The target was a Rieske 2Fe-2S domain-containing protein from Acidobacteriota, or possibly one domain of it: MPCERRTFLQVAACFTLSAAALGLNAADTAALPITEGDGQQSGNEVRYPIPPSDGVTIDRKVQVIIVRYQSHLYAFNLACPHENNVLKWLPKDGRFQCTKHDSQYTPVGVYTSGRATRNMDRLGVRRDGDTLVVELDKFYQSDKNSAGWAAAVVAL

The starting design was a 79-residue minibinder: DEFDEEMEEMAKSMMITLSYLFYLKSKLKKLKKEEKKKPSKKIKKKIKIYKSMFLTAKIKFLKMLKNFYKKGIEHWNNQ

The two are predicted to dock like this:
């Protein structure tokens, strides 16, 4: 279908109205600040204070990414699913991106474009009082265990 | 042309994700009604999982929508 400017605007408006009907807020894609993490490791567990606000924490020592987004906590492997290159967070763009290739992901680890064949890999997480416990021995790949991947979350 | 094909593919992906969002919202509404009538740990856990799925799909859709606008605006600015 040829995409005239009017057709483009009509389609975009349709999607925007549908988002409004679902109660979605455009601010939900706002940039998240990044901080460096220094978790306390004991065996296969790493402990972090629960972040007080939305943001991305990267702990390069244990190669873990922590995301707080809209009252949910996630932990990811710092390695990109494509060739295990290191992931970086682009605060202004609100996405994760592979440092070597153009694989891109949402703040909650969902693949959007590039050479990767799956979402960012999630680690097991649980809440223990005011701490987030990341379970390094619980590793979920979205193409091998989609249910485990989806459940690897702490709701606040 | 290449632009038309790209925009059509983006729109198809957005429609799929949007349909999924409406499904999840409907499912959550039913689960919350059920919880109000018969609260349990099992139904609370199910609601938690569906809320996480909804948030995941929401972020995906909003990113796709942002990219859809960006690609269209860039195209028309280069005409």
């Amino acid at each position: 279908m040829p995409c005239e400017r009017r057709t483009f605007l009509q389609v975009a408006a349709c999607f925007t109205l549908s988002a409004a009907a679902l109660g979605l807020n455009a601010a939900d894609t706002a940039a998240l600040p990044i901080t460096e993490g220094d978790g306390q490791q004991s065996g296969n567990e790493v402990r972090y204070p629960i972040p007080p606000s939305d943001g991305v924490t990267i702990d390069r020592k244990v190669q873990v990414i922590i995301v707080r987004y809209q009252s949910h906590l996630y932990a990811f492997n710092l390695a990109c699913p494509h060739e295990n290159n290191v992931l970086k967070w682009l605060p202004k763009d609100g996405r994760f991106q592979c440092t070597k290739h153009d694989s891109q992901y949402t703040p909650v680890g969902v693949y959007t474009s590039g050479r990767a064949t799956r979402n960012m890999d999630r680690l097991g997480v649980r809440r223990d009082g005011d701490t987030l416990v990341v379970e390094l021995d619980k590793f979920y790949q979205s193409d091998k265990n989609s249910a485990g991947w989806a459940a690897a979350v702490v709701a606040l | 042309d290449e632009f038309d094909e790209e925009m059509e593919e983006m729109a198809k992906s957005m429609m799929i994700t949007l349909s999924y969002l409406f499904y999840l919202k409907s499912k959550l509404k039913k689960l919350k009604k059920e919880e109000k009538k018969k609260p349990s740990k099992k139904i609370k856990k199910k609601i938690k999982i569906y809320k996480s799925m909804f948030l995941t799909a929401k972020i995906k859709f909003l990113k796709m929508l942002k990219n859809f606008y960006k690609k269209g605006i860039e195209h028309w600015n280069n005409q």

The site had two parts. Both binder helices lay against the target's largely helical N-terminal stretch, including Phe8, Phe15 and Leu22, while the second also reached a surface of strands and loops around target Tyr69, His72, Val108 and Val153. All structures and outcomes described here were computed, not measured. Each mutant was made from the best design so far, the incumbent, and compared with it.

With tryptophan replaced, putting phenylalanine in place of Trp76 near the end of the binder's second helix, predicted affinity for the target went up. The smaller ring gave up target Cys3, kept Glu4 and Arg5, and reached Phe8, while its backbone formed a hydrogen bond to Arg5. Binder Ile73 also met target Phe8, suggesting a snugger hydrophobic cluster. The swap was kept.

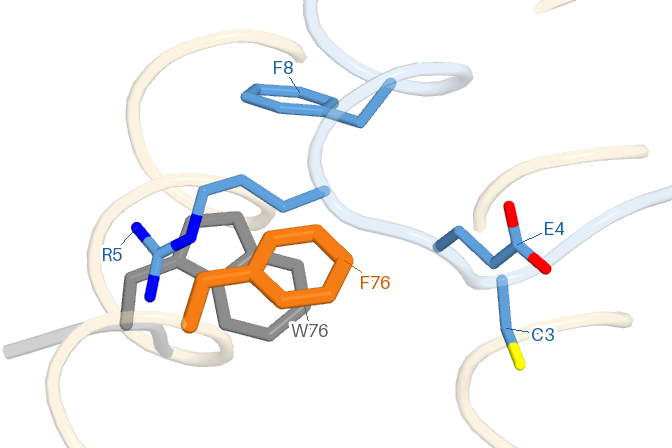
Phenylalanine (orange) in place of Trp76 (gray), with target Cys3, Glu4, Arg5 and Phe8 (blue). Throughout, dashed lines are the polar contacts of just the one model drawn; the text goes by what most predictions agree on, which may be fewer bonds.

Valine in place of Lys48, isoleucine in place of Leu55 and glutamine in place of Ile59, all in the second helix, likely made a better binder than the incumbent. Val48 still touched target Ala155, Ile55 traded target Gln70 for Val108, and the Gln59 amide added a hydrogen bond to target Tyr69. Binder Ser52 gained another to target Tyr74. All three swaps were carried forward, their separate contributions unresolved.

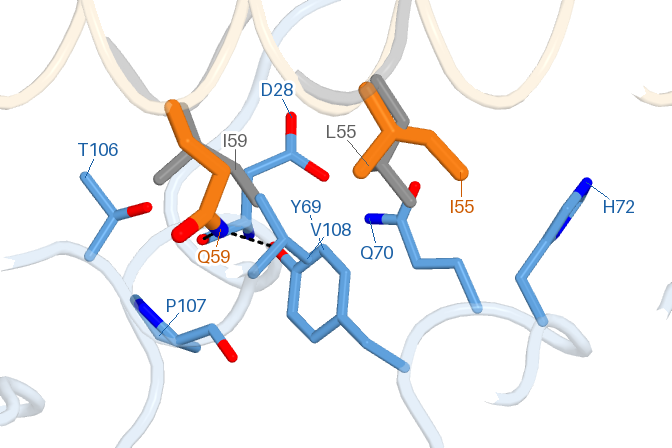
Glutamine in place of Ile59 and isoleucine in place of Leu55, with target Tyr69, His72 and Val108.

Once arginine stood in place of Gly72, the binder was predicted to hold the target far more loosely. Glycine had only grazed target Phe8. Arginine pressed against it, but binder Ile73 lost that ring, and binder Phe3 and Asp4 lost contacts with target Cys3. The long side chain probably crowded this end of the interface, and it was discarded.

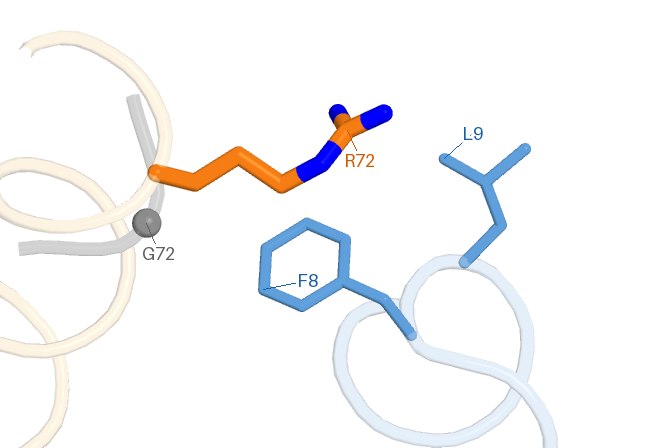
Arginine in place of Gly72, with target Phe8 and Leu9.

With leucine in place of Phe22, aspartate in place of Gly72 and threonine in place of Asn77, computed affinity fell sharply. The new leucine still met target Leu22, Asp72 brushed target Phe8 and Leu9, and Thr77 lost a faint contact with target Arg5. A carboxylate beside hydrophobic residues was a plausible culprit, though not an isolated one. The incumbent stood.

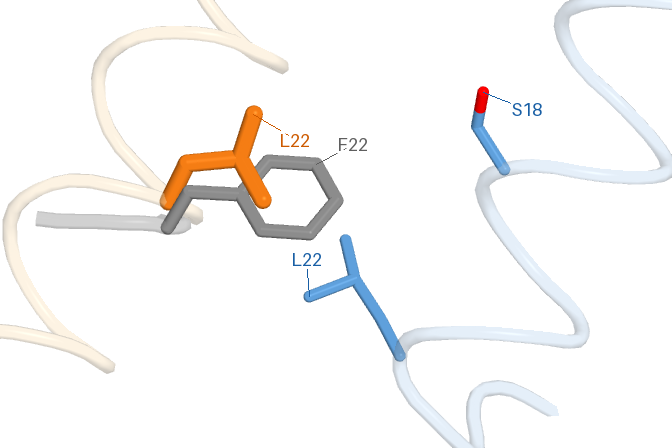
Leucine in place of Phe22, with target Ser18 and Leu22.

Glycine in place of Lys58, midway along the second helix, gave what was predicted to be a better binder. Lysine had formed a salt bridge with target Asp28 and a hydrogen bond to Gln70, whereas glycine merely skimmed target Leu24. However, binder Phe54 gained target Leu22, and binder Ile55 gained target Gln70. Removing the side chain may have let its neighbours settle closer, outweighing the polar losses. This mutant became the incumbent.

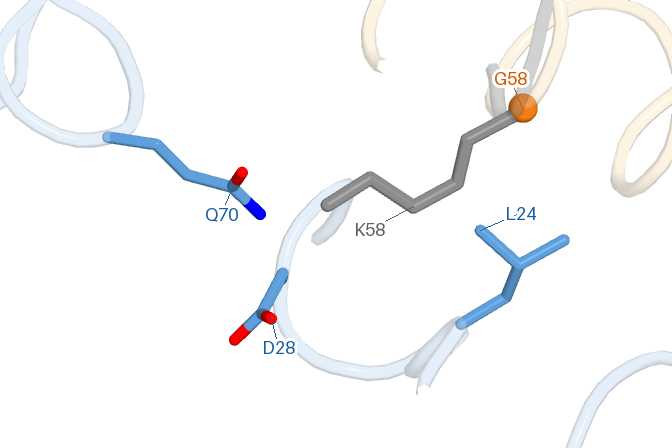
Glycine in place of Lys58, with target Leu24, Asp28 and Gln70.

Once it carried methionine in place of Asp4, methionine in place of Leu65 and aspartate in place of Asn77, the binder was expected to bind much as before. Met4 forfeited a hydrogen bond to the backbone of target Cys3, Met65 exchanged target Thr16 for Ala19, and Asp77 formed a salt bridge with target Arg5. Gains and losses may have cancelled, and no swap was retained.

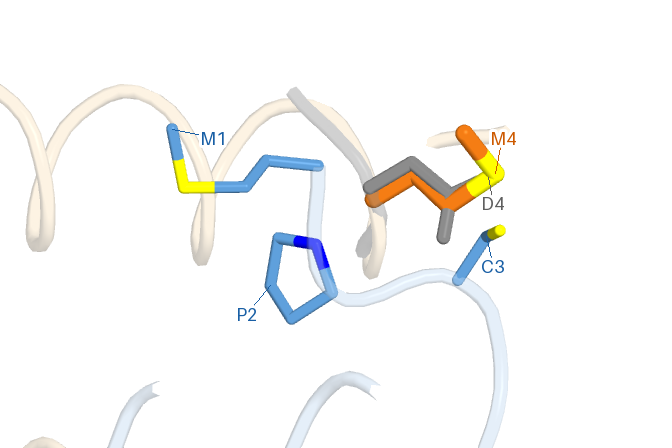
Methionine in place of Asp4, with target Met1, Pro2 and Cys3.

With phenylalanine in place of both Lys45 and Leu62, and valine in place of Phe76, modelled affinity dropped steeply. Phe62 added target Ala19 and Asn25, but Phe45 lost lysine's hydrogen bond to the backbone of target Val153, and the short Val76 no longer reached target Glu4 or Phe8. Both ends of the second helix thus lost contacts, and the mutant was set aside.

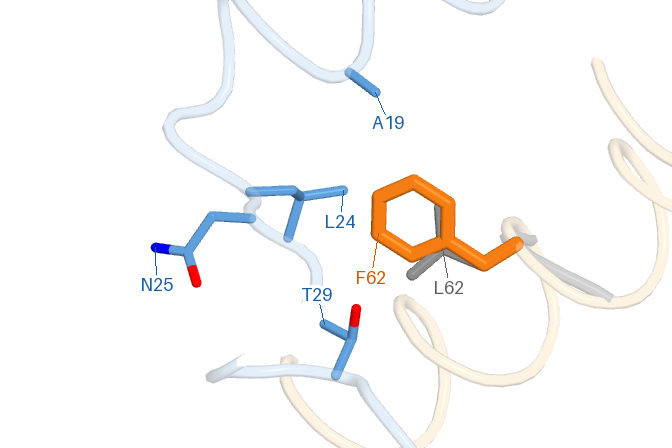
Phenylalanine in place of Leu62, the old binder laid onto the new pose, with target Ala19, Leu24 and Asn25.

Aspartate in place of Leu21, in the first helix, likely made a far poorer binder and was rejected. Both side chains touched target Leu22, but aspartate offered a charge to a nonpolar partner, presumably at a cost in lost hydration. Further off, binder Ile55 lost target Val108, and binder Tyr69 lost its hydrogen bond to the backbone of target Ala12.

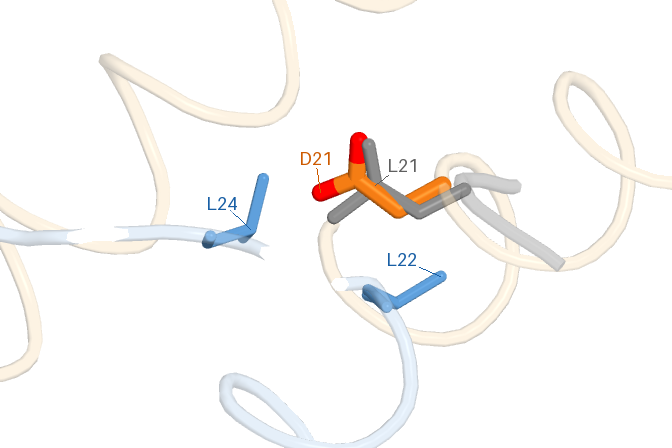
Aspartate in place of Leu21, with target Leu22 and Leu24.

Once the first helix had glutamate in place of Asp4, threonine in place of Met15 and lysine in place of Tyr20, predicted binding was much looser. Glu4 stayed against the target's N-terminus without the hydrogen bond to Cys3, and Thr15 scarcely reached target Phe15, which methionine had covered. Position 20 had no lasting contact before or after. Thinner hydrophobic packing may have contributed, and the swaps were dropped.

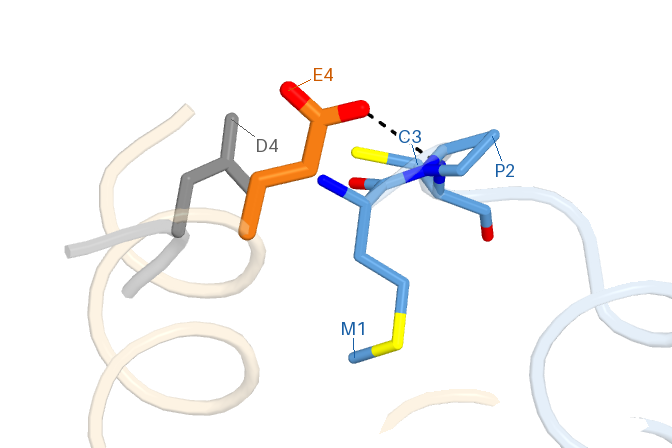
Glutamate in place of Asp4, with target Met1, Pro2 and Cys3.

With phenylalanine in place of Lys45 as the only swap, predicted affinity went far down. The ring could not donate a hydrogen bond to the backbone of target Val153 and found no stable partner. Binder Ser52 also parted from target Tyr74, and binder Ile55 from target Gln70, as in the earlier triple mutant containing Phe45. This swap alone therefore sufficed for a large loss, and lysine stayed.

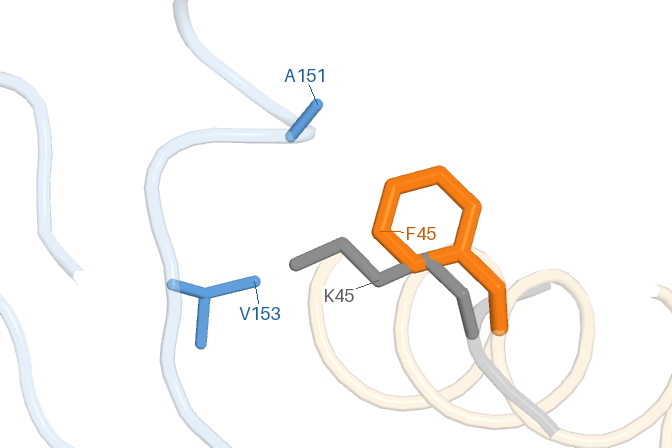
Phenylalanine in place of Lys45, with target Ala151 and Val153.

Isoleucine in place of Phe22, glutamine in place of Thr56 and leucine in place of Phe76 gave a binder predicted to be poorer than the incumbent. Gln56 gained a hydrogen bond to target Arg122, but Ile22 nearly lost target Leu22, and Leu76 gave up target Glu4 and the backbone hydrogen bond to Arg5. Losing two aromatic rings may have outweighed the new bond. None was kept.

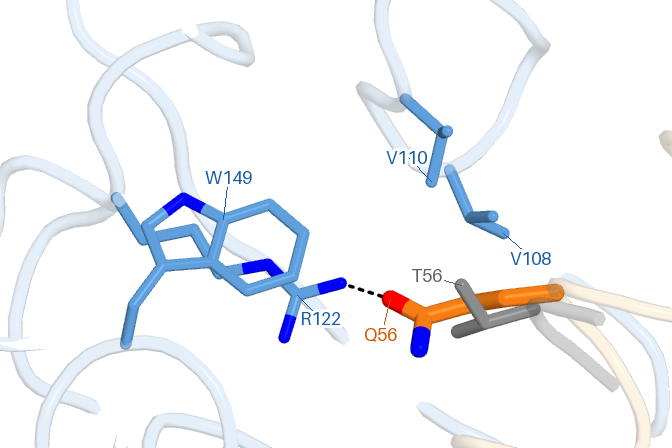
Glutamine in place of Thr56, with target Val108, Val110, Arg122 and Trp149.

Once lysine was put in place of Leu65, the modelled binder held the target about as before. Lysine lay against target Phe15 and Thr16 just as leucine had, probably using its aliphatic stem as a substitute. Binder Phe68 gained target Phe15, while binder Phe61 lost target Ala19. The incumbent was unchanged.

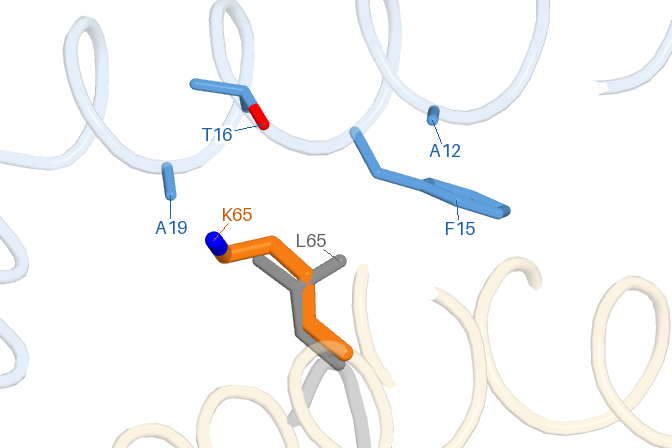
Lysine in place of Leu65, with target Phe15 and Thr16.

With glycine in place of Ala11, tyrosine in place of Met15 and glutamate in place of Lys45, computed affinity declined greatly. Gly11 and Tyr15 both kept only a glancing contact with target Phe15, and Glu45 lost the hydrogen bond to target Val153. Since both parts of the site were disturbed, no single swap could be blamed, and all were abandoned.

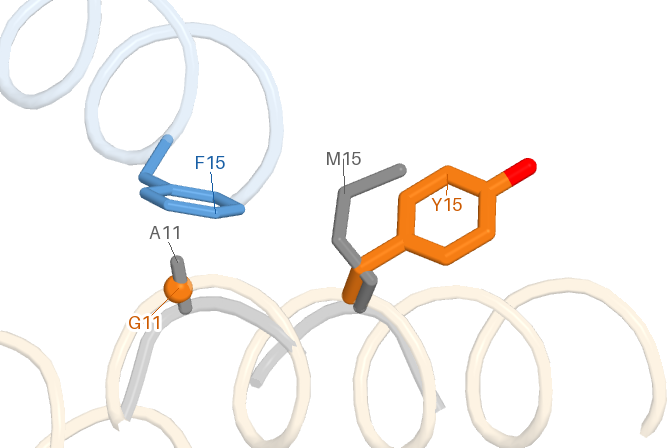
Glycine in place of Ala11 and tyrosine in place of Met15, with target Phe15.

Valine in place of Lys63 made a better binder by prediction, and was carried forward. Both residues rested on target Thr112, and a compact, uncharged side chain may have suited that threonine better. The contacts did not explain the gain, however. Binder Lys45 even lost its hydrogen bond to target Val153, suggesting that this bond alone did not account for the earlier results at position 45.

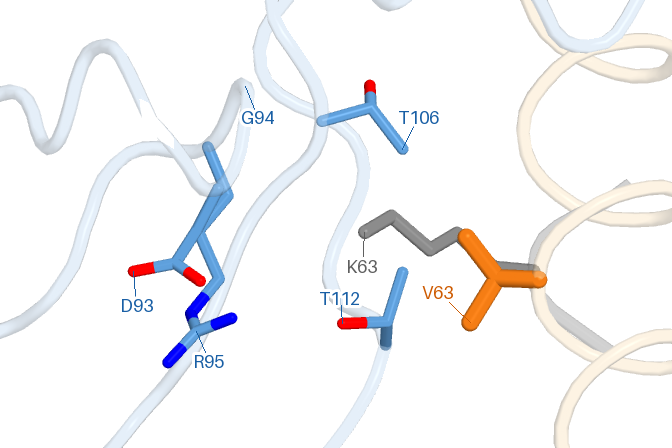
Valine in place of Lys63, with target Asp93, Gly94 and Thr112.

Once glutamate sat in place of Lys51, the binder was expected to bind about as tightly as before. Glutamate preserved the contact with target His72 and added a hydrogen bond to it, while binder Met7 lost target Cys3. The new bond may have been worth little in competition with water. Lys51 remained.

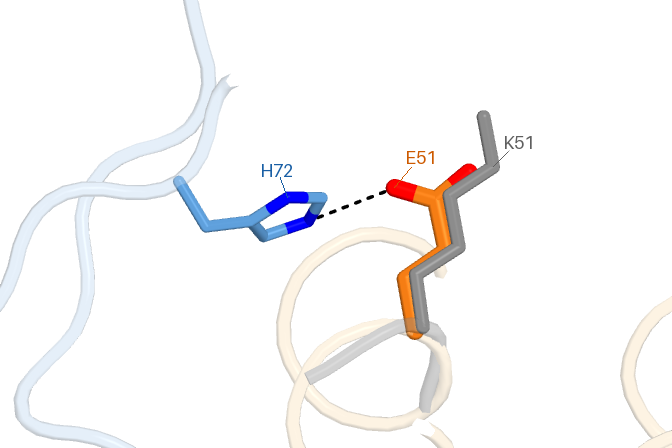
Glutamate in place of Lys51, with target His72.

With tyrosine in place of Ile49, modelled affinity fell a long way. The ring kept target Ala150 and Ala151 and added Ala147, but binder Ser52 left target Tyr74 and Val153, bonding instead to the backbone of Ala150. The extra bulk probably displaced this part of the second helix, and the swap was not retained.

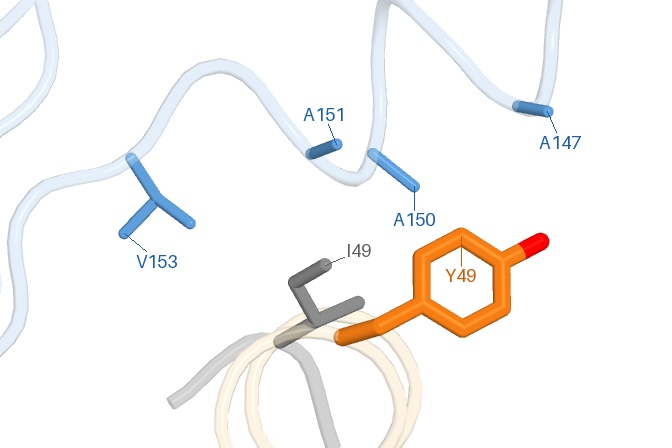
Tyrosine in place of Ile49, with target Ala147, Ala150, Ala151 and Val153.

Methionine in place of Asp4, asparagine in place of Leu18 and tyrosine in place of Phe68 left predicted binding on par with the incumbent. Met4 moved from target Pro2 and Cys3 to Glu4, Asn18 exchanged packing against target Phe15 and Ser18 for a hydrogen bond to that serine, and Tyr68 kept phenylalanine's partners. The bond perhaps offset the lost packing, but the swaps went no further.

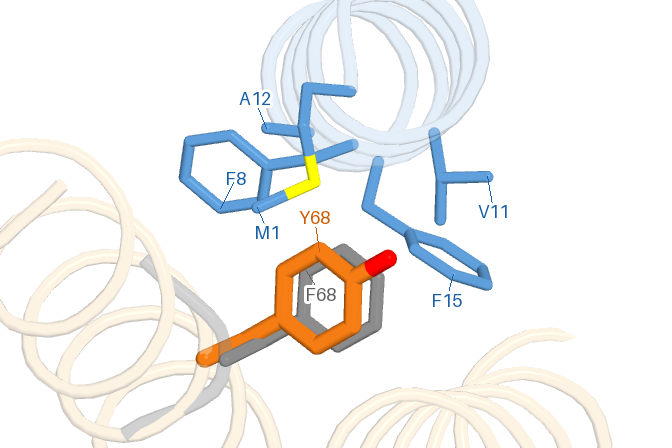
Tyrosine in place of Phe68, with target Phe8, Val11 and Ala12.

Once leucine was back in place of Ile55, the binder was predicted to bind more loosely. Leucine kept target Gln70 and His72 but lost Tyr69 and Val108, a loss that new contacts between binder Gln59 and target Tyr69 apparently did not repay. This reversal isolated one of the earlier combined swaps and suggested that isoleucine's β-branched shape fitted better here. Isoleucine stayed.

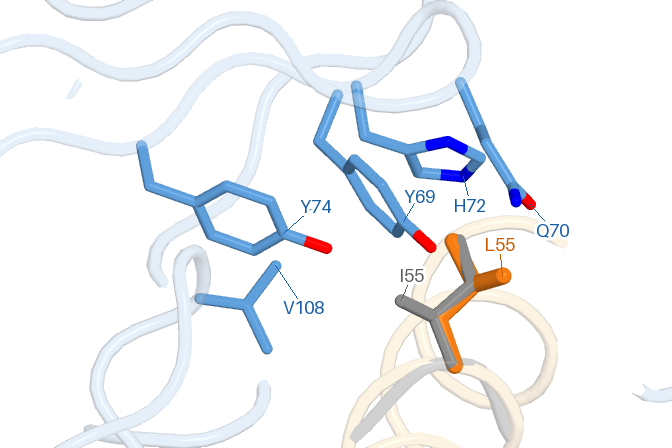
Leucine in place of Ile55, with target Tyr69, Gln70, His72 and Val108.

The best design overall carried Val48, Ile55, Gly58, Gln59, Val63 and Phe76. Its interface was modelled with confidence, and it was predicted to bind far better than the starting design.

Its sequence was: DEFDEEMEEMAKSMMITLSYLFYLKSKLKKLKKEEKKKPSKKIKKKIVIYKSMFITAGQKFLVMLKNFYKKGIEHFNNQ

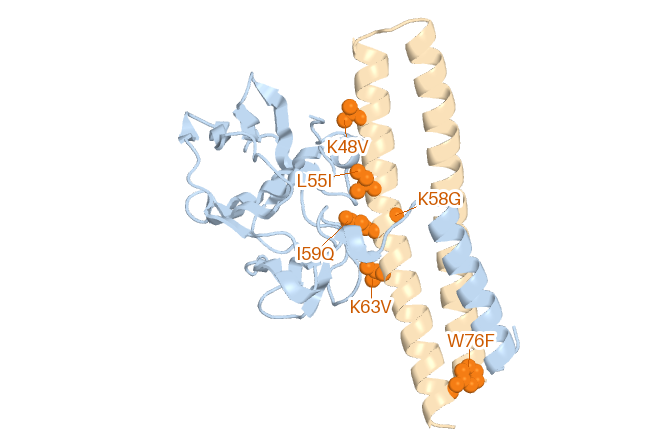
The final complex, with the target pale blue, the binder pale orange and side chains that differ from the start as orange spheres.

Taken together, the predictions favoured a hydrophobic face along the target's N-terminal stretch. Binder Phe68, Ile73 and Phe76 gathered around target Phe8, with phenylalanine preferred to tryptophan at position 76. Binder Ala11, Met14, Met15 and Phe61 covered target Phe15, although lysine was tolerated at binder position 65, and binder Leu21, Phe22 and Phe54 met target Leu22. On the strands and loops, the favoured arrangement had binder Ile55 against target Tyr69 and Val108, with binder Ser52 and Gln59 hydrogen-bonded to target Tyr74 and Thr106, respectively. Elsewhere in the binder, the predictions preferred glycine at 58 and 72, valine at 63 and lysine at 45. They weighed against a carboxylate at 21, an aromatic ring at 45 or 49 and a charged side chain at 72, and they gave little reward for extra polar bonds where existing packing was lost.